Engineer: The target is a glutaredoxin from Alphaproteobacteria: MPEIEIYTQRGCPFCVRAVALLESKKVPFKEINAPRGTQEREDAIRRSGGSTTVPQVFVGDRCLGGCDDLMSLERQGKLDAALGLGEN
The starting design is an antibody Fv: VH: QVQLVQSGAEVKKPGASVKVSCKASGYTFTKYLLHWVRQAPGQGLEWMGETISANVEPTYNEKFKGKATMTRDTSTSTAYMELSSLRSEDTAVYYCTIYLQDDDFPNYWGQGTLVTVSS VL: DIVMTQTPLSLSVTPGQPASISCRSSQSLQMSNGYDYLEWYLQKPGQSPKLLIYKDLSRYSGVPDRFSGSGSGTDFTLKISRVEAEDVGVYYCFQLGLFSSTFGQGTKLEIK

This is the structural model for those sequences.
């Protein structure tokens, strides 16, 4: 099962939303602290194809995007599948 | 400097509607988290709901579902909240507040819009 | 919905003395990373509220260091180490949630 990772920063209200949404799905995920100027932020920018903001959410190598992208997927009923849930 | 400028005070009769605007000045927004907050006279702050983008339905406090409709116009950096079927208990100051998706997540509040509902 | 309960609802403080305001949530605010996400606001008379303390109890930019937040889980405290006249107003705690967000009732701080 691909690892779910989220890059965040302290003081980010968008990250609070994204983390809470992932928590509501009861999936294991790894939160990576990525403040400005860190290697972790540079990794998030590279892996997302250039997005400079947090949060950024990944399932394996696939970028799901930021907070509004996750919430859009949830509204469309597509987030569970994107996270690898509901396959049975 | 960034400012949120809200529309002016309104006086309405019971049963009417009102639409409050909240315009960002001094900044072209790409993404922000926006809350609407009300404060009845002599009372505390009450969260009404939020929007995060034009493509995601607003999240409403259950108390205001059916009463409030929150929308955005990204081309003008303006958020709106419409209140329908006004009652005297809807008399309050209505604030917009935002967090920008910038470094440090700056927080700004509008000056408030007084809506008075009286017969 | 998470209920936020502040105590006291009113306090009167001699300038230069400390003040402490409590905020209790009906559910834990702790995220999976172990951090608690809670905000504190000050609304001075006749003004819009202003952010003092946000997320992991950090001071917002420009807030004097006499303000500090502490606590975890369900119990949080805002402390003012030495109250000044400009600190007069109503203090609110605020929890930022996925499906709803909630203010506490407010604590009015006055100078004796």
């Amino acid at each position: 099962m691909p690892e779910i990772e989220i890059y965040t920063q302290r003081g980010c209200p968008f990250c609070v939303r994204a983390v809470a949404l992932l928590e509501s799905k009861k999936v294991p995920f790894k939160e990576i602290n990525a403040p400005r100027g860190t290697q972790e932020r540079e990794d998030a920018i590279r892996r997302s194809g250039g997005s400079t903001t947090v949060p950024q959410v990944f399932v394996g190598d696939r970028c799901l995007g930021g907070c509004d992208d996750l919430m859009s997927l949830e509204r469309q009923g597509k987030l569970d599948a994107a996270l690898g849930l509901g396959e049975n | 400097q960034v400012q949120l400028v809200q529309s002016g005070a309104e006086v309405k009769k019971p049963g009417a509607s009102v639409k409050v605007s909240c315009k960002a000045s001094g900044y072209t927004f790409t993404k922000y988290l926006l809350h609407w907050v009300r404060q009845a006279p002599g009372q505390g702050l009450e969260w009404m709901g939020e929007t995060i983008s034009a493509n995601v339905e607003p999240t409403y406090n259950e108390k205001f579902k059916g009463k409030a409709t929150m929308t955005r116009d990204t081309s003008t950096s303006t958020a709106y909240m419409e209140l329908s079927s006004l009652r005297s208990e809807d008399t309050a100051v209505y604030y917009c507040t935002i967090y920008l998706q910038d470094d440090d997540f700056p927080n700004y509040w509008g000056q408030g819009t007084l809506v008075t509902v009286s017969s | 919905d998470i209920v936020m309960t502040q105590t006291p609802l009113s306090l009167s403080v001699t300038p230069g003395q400390p003040a402490s305001i409590s905020c209790r949530s009906s559910q834990s605010l702790q995220m999976s990373n172990g951090y608690d996400y809670l905000e504190w606001y000050l609304q001075k008379p006749g003004q819009s509220p202003k952010l003092l303390i946000y997320k992991d109890l950090s001071r917002y930019s420009g807030v004097p260091d006499r303000f500090s937040g502490s606590g975890s889980g369900t119990d949080f405290t805002l402390k003012i180490s030495r109250v000044e006249a400009e600190d007069v107003g109503v203090y609110y705690c605020f929890q930022l949630g996925l499906f709803s967000s909630t203010f506490g009732q407010g604590t009015k701080l006055e100078i004796k």
How does it sit?

Analyst: Numbering each chain sequentially, heavy-chain Phe105 covers the target's Gln9 to Phe14 stretch, and light-chain loops lie along the helix bearing Val16 and Ala20. Heavy-chain Lys31, Glu50 and Asp103 form salt bridges with target Asp68, Arg17 and Arg36. All structures and binding outcomes here are computed, not measured.

Engineer: What do heavy-chain Leu33→Phe and light-chain Ser32→Ala do?

Analyst: They are predicted to destabilize the complex greatly. The pose shifts, with Phe33 meeting target Asp68, Met71 and Arg75 instead of Phe14. Ala32 lacks serine's hydroxyl and loses the hydrogen bonds to target Glu23. The start remains the running best.

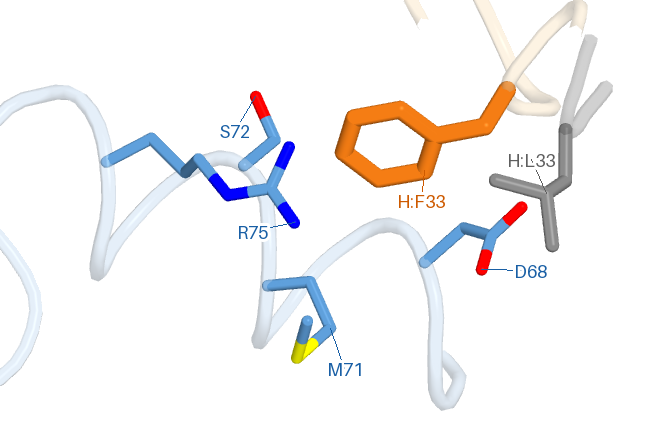
Heavy-chain Leu33→Phe near target Asp68, Met71 and Arg75, old binder overlaid on the new pose, with the old side chain gray, the new orange and target residues blue. Each close-up shows one of several predicted models, with close polar atoms joined by dashes; the description keeps to bonds found in a majority of the models.

Engineer: And heavy-chain Glu50→Asn with light-chain Tyr54→Leu?

Analyst: Predicted binding is sharply reduced, with no reliable pose. Tyr54 only grazed the target, whereas Glu50 paired with target Arg17, so the lost charge is the likelier cause.

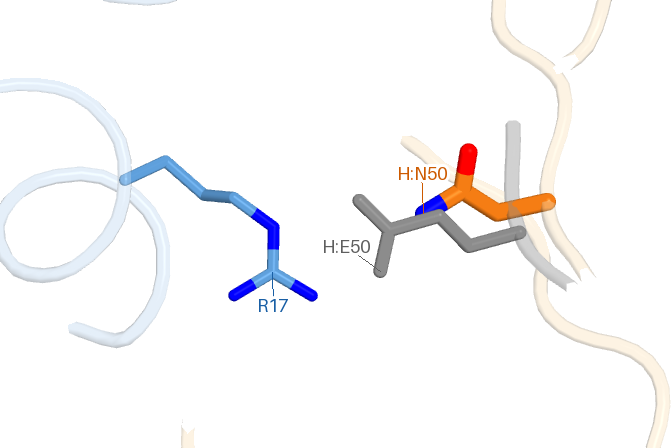
Heavy-chain Glu50→Asn beside target Arg17, overlaid on the earlier pose.

Engineer: How about heavy-chain Val56→Pro and Phe105→Trp?

Analyst: That is a poorer predicted binder. Pro56 gives up valine's packing against target Met71 and Ser72. Trp105 still covers target Gly11 to Phe14, trading Gln9 for Val54, but heavy-chain Lys31 loses its salt bridge.

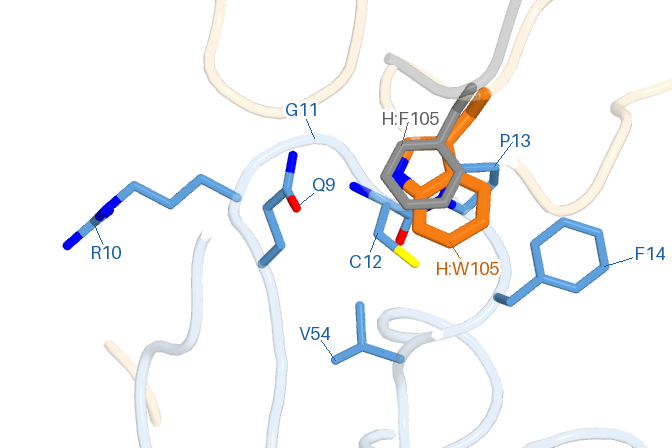
Heavy-chain Phe105→Trp by target Gln9 to Phe14 and Val54.

Engineer: Heavy-chain Phe105→Lys with light-chain Met31→His?

Analyst: The pair is computed to be highly unfavorable, and the placement becomes uncertain. Phe105 covered target Pro13 and Phe14, and Met31 touched Val19 and Ala20. Polar replacements probably suit these greasy surfaces poorly.

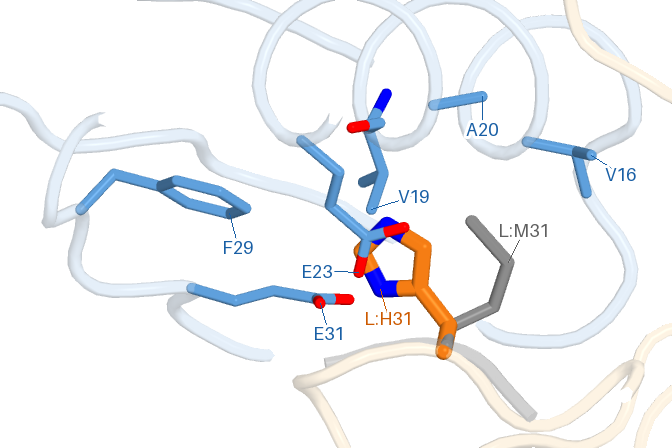
Light-chain Met31→His near target Val19 and Ala20, overlaid on the earlier pose.

Engineer: What about heavy-chain Asp103→Arg and light-chain Ser32→Lys?

Analyst: The variant is predicted to bind far more weakly, without a dependable pose. Arg103 puts a positive charge where aspartate paired with target Arg36, inviting repulsion. Lys32 could in principle pair with target Glu23, but may be too long for serine's place.

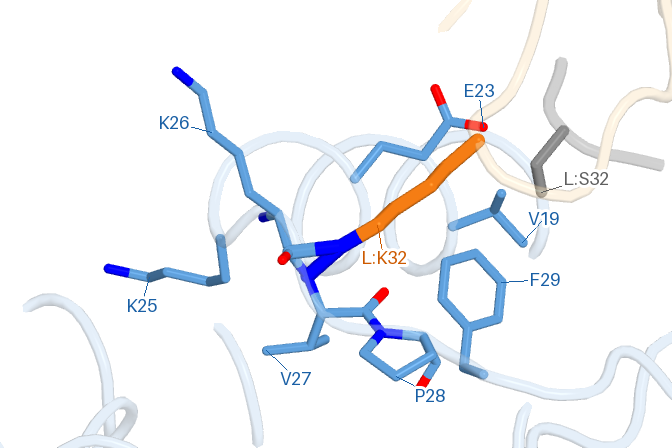
Light-chain Ser32→Lys near target Val19 and Glu23.

Engineer: Next, heavy-chain Leu33→Asn with light-chain Lys55→Thr?

Analyst: Predicted binding is reduced. Asn33 leaves target Phe14 to hydrogen-bond with Asp68, which heavy-chain Lys31 releases. Thr55 touches target Gly11 and Pro13 rather than Arg10 and Gly11. The running best is still the start.

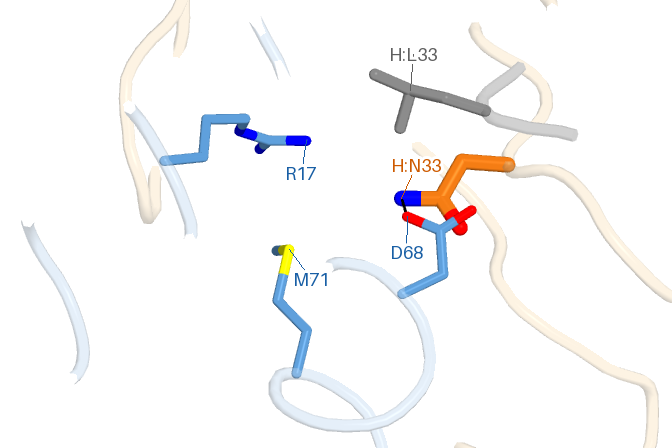
Heavy-chain Leu33→Asn near target Arg17 and Asp68, old binder overlaid on the new pose.

Engineer: And heavy-chain Gln101→Pro with light-chain Tyr35→Trp?

Analyst: These are predicted to stabilize the complex, and the variant becomes the running best. Tyr35 had no consistent contact, but the larger tryptophan reaches target Thr8, Gln9, Arg10, Cys15 and Val16. Pro101 keeps target Phe14 while losing a hydrogen bond to the Val54 backbone. The added packing plausibly outweighs that loss.

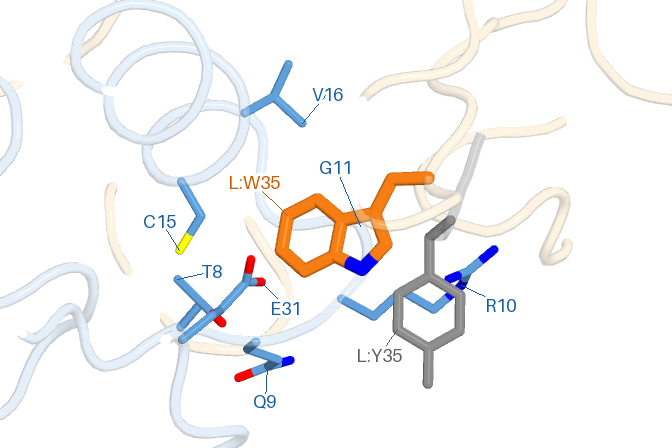
Light-chain Tyr35→Trp by target Thr8, Gln9, Arg10, Cys15 and Val16.

Engineer: From there, heavy-chain Leu100→Arg and Phe105→Ile?

Analyst: The result is a much poorer predicted binder. Position 100 only brushes target Phe14 either way, while Ile105 loses the packing on target Gln9, Cys12, Pro13 and Phe14. Hydrophobicity alone seems insufficient without phenylalanine's shape.

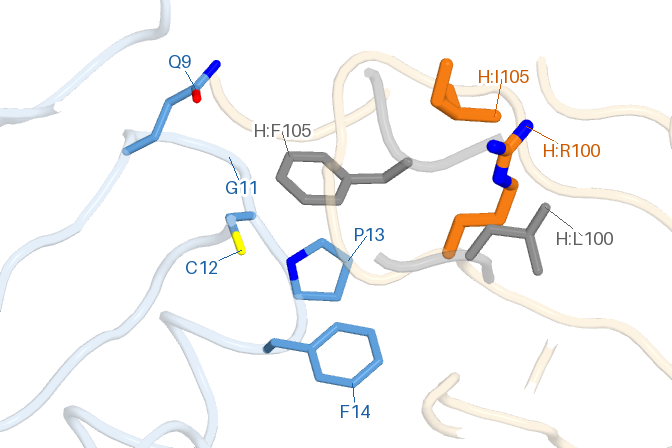
Heavy-chain Phe105→Ile and Leu100→Arg near target Cys12, Pro13 and Phe14.

Engineer: What do light-chain Met31→Leu and Lys55→Thr give?

Analyst: Predicted binding is improved, making this the running best. Leu31 retains target Val16, Val19 and Ala20 and adds Glu23, while Thr55 moves from target Gly11 to Val16. Branched side chains may fit this helix face well. Thr55 also appeared in an unfavorable step, so its own contribution is unclear.

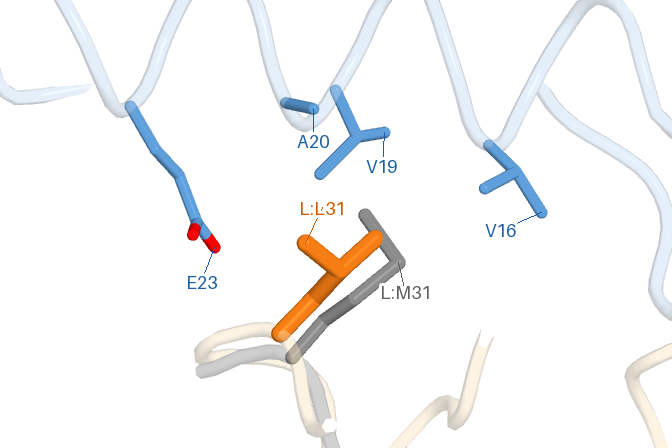
Light-chain Met31→Leu against target Val16, Val19, Ala20 and Glu23.

Engineer: Then heavy-chain His35→Trp with light-chain Tyr54→Lys?

Analyst: This variant is predicted to bind more tightly and takes over as the running best. The old residues just skimmed target Arg17 and Gly11, respectively, and neither replacement holds a contact. The contacts don't explain the gain.

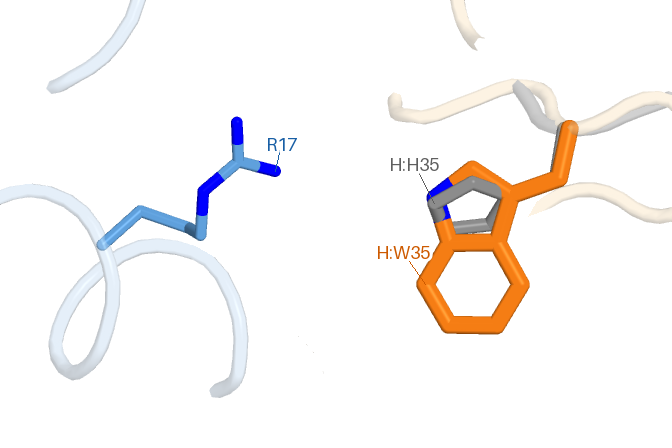
Heavy-chain His35→Trp near target Arg17.

Engineer: Heavy-chain Tyr32→Trp and light-chain Leu31→Lys?

Analyst: Together they are computed to be unfavorable. Trp32 stays as marginal to target Phe14 as tyrosine was. Lys31 loses all of leucine's packing on the target helix, again suggesting that this spot prefers a nonpolar residue.

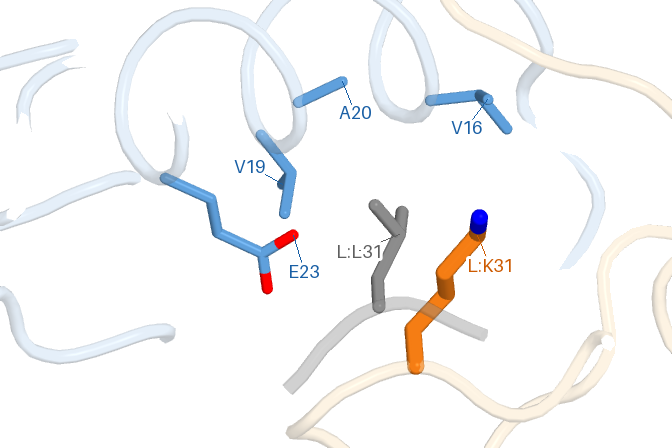
Light-chain Leu31→Lys near target Val16, Val19, Ala20 and Glu23.

Engineer: How do heavy-chain Ser53→Tyr and light-chain Asp56→Pro fare?

Analyst: They give a poorer predicted binder. Tyr53 rests on target Asp68 as serine did, and Pro56 keeps target Arg10 but loses Gly11. Removing a negative charge near that arginine may matter, though the contacts reveal little.

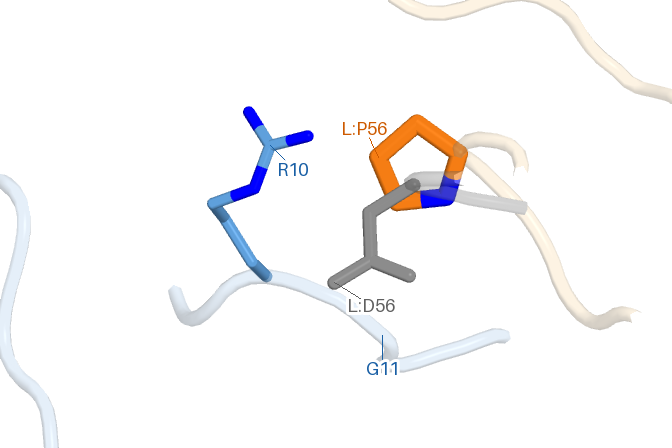
Light-chain Asp56→Pro beside target Arg10 and Gly11.

Engineer: And light-chain Trp35→Ser with Leu96→Glu?

Analyst: Predicted binding is greatly reduced. Small Ser35 abandons everything tryptophan covered. Glu96 exchanges packing on target Val16 for a salt bridge with Arg17, which apparently cannot repay the lost surface.

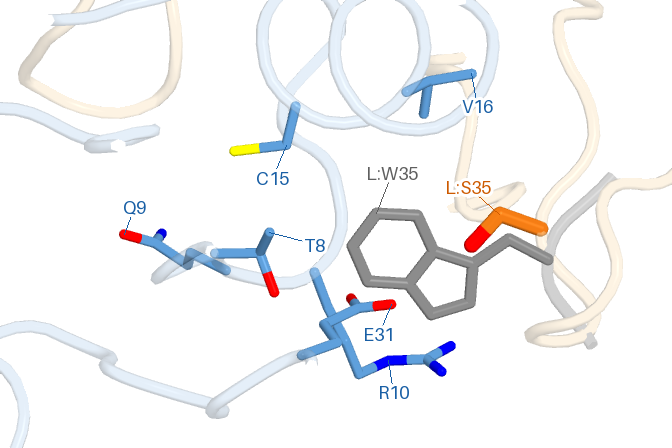
Light-chain Trp35→Ser near target Thr8, Arg10, Cys15 and Val16.

Engineer: What about heavy-chain Tyr32→Gln and Pro101→Leu?

Analyst: Predicted binding is essentially unchanged, so the running best stands. Position 32 still hardly meets the target. Leu101 keeps target Phe14 and adds Thr53, while heavy-chain Phe105 slips off Gly11, perhaps an even trade.

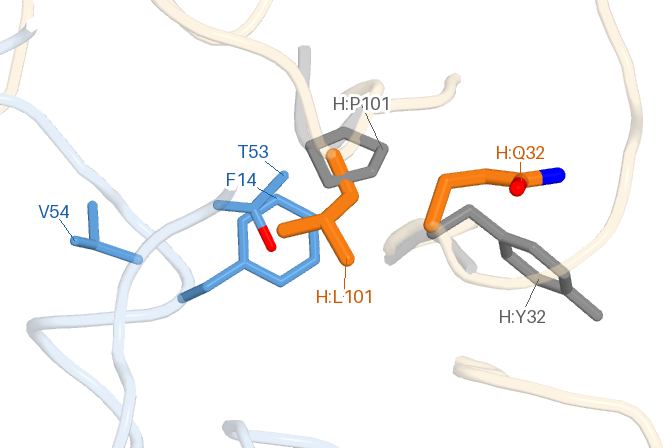
Heavy-chain Pro101→Leu and Tyr32→Gln near target Phe14, Thr53 and Val54.

Engineer: Heavy-chain Leu33→Thr with Asn55→Gly?

Analyst: The pair is computed to be roughly neutral and is not kept. Thr33 leaves target Pro13 and Phe14 to hydrogen-bond with Asp68, and Gly55 drops a faint touch on target Ser72. Heavy-chain Lys31 loses its salt bridges, but heavy-chain Glu50 gains one with target Arg75, possibly compensating.

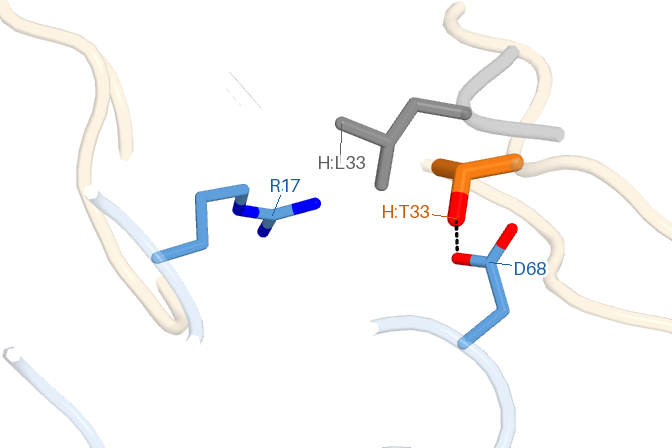
Heavy-chain Leu33→Thr near target Arg17 and Asp68, old binder overlaid on the new pose.

Engineer: And heavy-chain Val56→Ala with light-chain Leu98→Lys?

Analyst: These are predicted to destabilize the complex. Ala56 no longer reaches target Met71 and Ser72. Lys98 surrenders packing on target Ala20, Leu21 and Met71, making a backbone hydrogen bond to Arg17 instead. Both lose nonpolar contact, so either could be responsible.

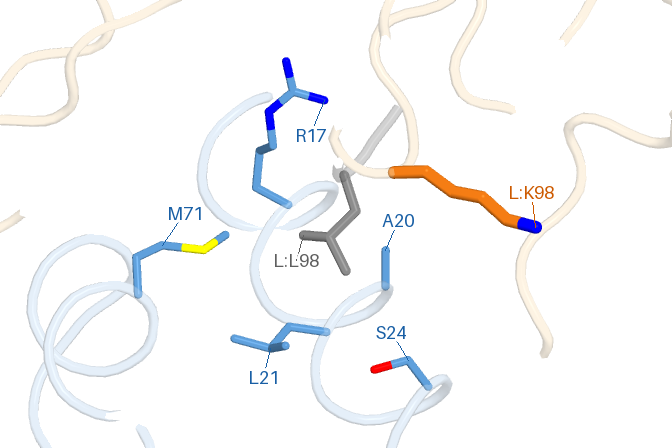
Light-chain Leu98→Lys near target Arg17, Ala20, Leu21 and Met71.

Engineer: Which design comes out best overall?

Analyst: The one carrying heavy-chain His35→Trp and Gln101→Pro with light-chain Met31→Leu, Tyr35→Trp, Tyr54→Lys and Lys55→Thr. It is a far better predicted binder than the start, with a confidently modelled interface.
Its sequence is: VH: QVQLVQSGAEVKKPGASVKVSCKASGYTFTKYLLWWVRQAPGQGLEWMGETISANVEPTYNEKFKGKATMTRDTSTSTAYMELSSLRSEDTAVYYCTIYLPDDDFPNYWGQGTLVTVSS VL: DIVMTQTPLSLSVTPGQPASISCRSSQSLQLSNGWDYLEWYLQKPGQSPKLLIKTDLSRYSGVPDRFSGSGSGTDFTLKISRVEAEDVGVYYCFQLGLFSSTFGQGTKLEIK

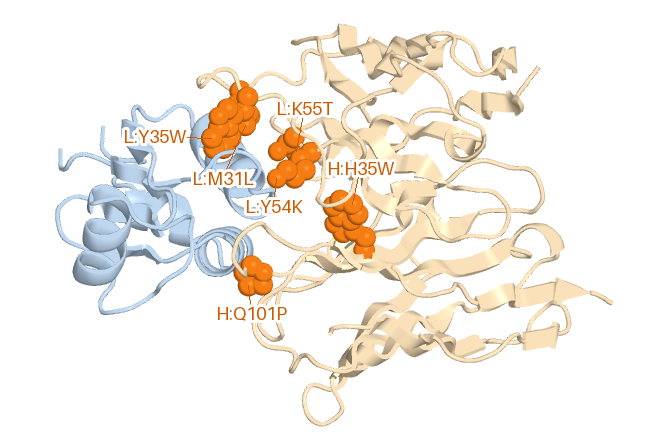
The final complex, target pale blue and binder pale orange, with side chains that differ from the start as orange spheres.

Engineer: What does this target want from a binder?

Analyst: Edits came in pairs, so individual preferences are inferred. The predictions favor well-shaped hydrophobic cover: phenylalanine at heavy-chain 105 over target Pro13 and Phe14, tryptophan at light-chain 35 against target Thr8 to Arg10, Cys15 and Val16, leucines at light-chain 31 and 98 along the helix, and valine at heavy-chain 56 on target Met71.

Around that core, they favor acidic residues at heavy-chain 50 and 103 facing target Arg17 and Arg36, and serine at light-chain 32 for target Glu23. Heavy-chain 101 accepts proline or leucine. The changes to avoid are shrinking the packing residues, putting charges on the nonpolar patches, and removing or reversing the charges that meet the target's arginines.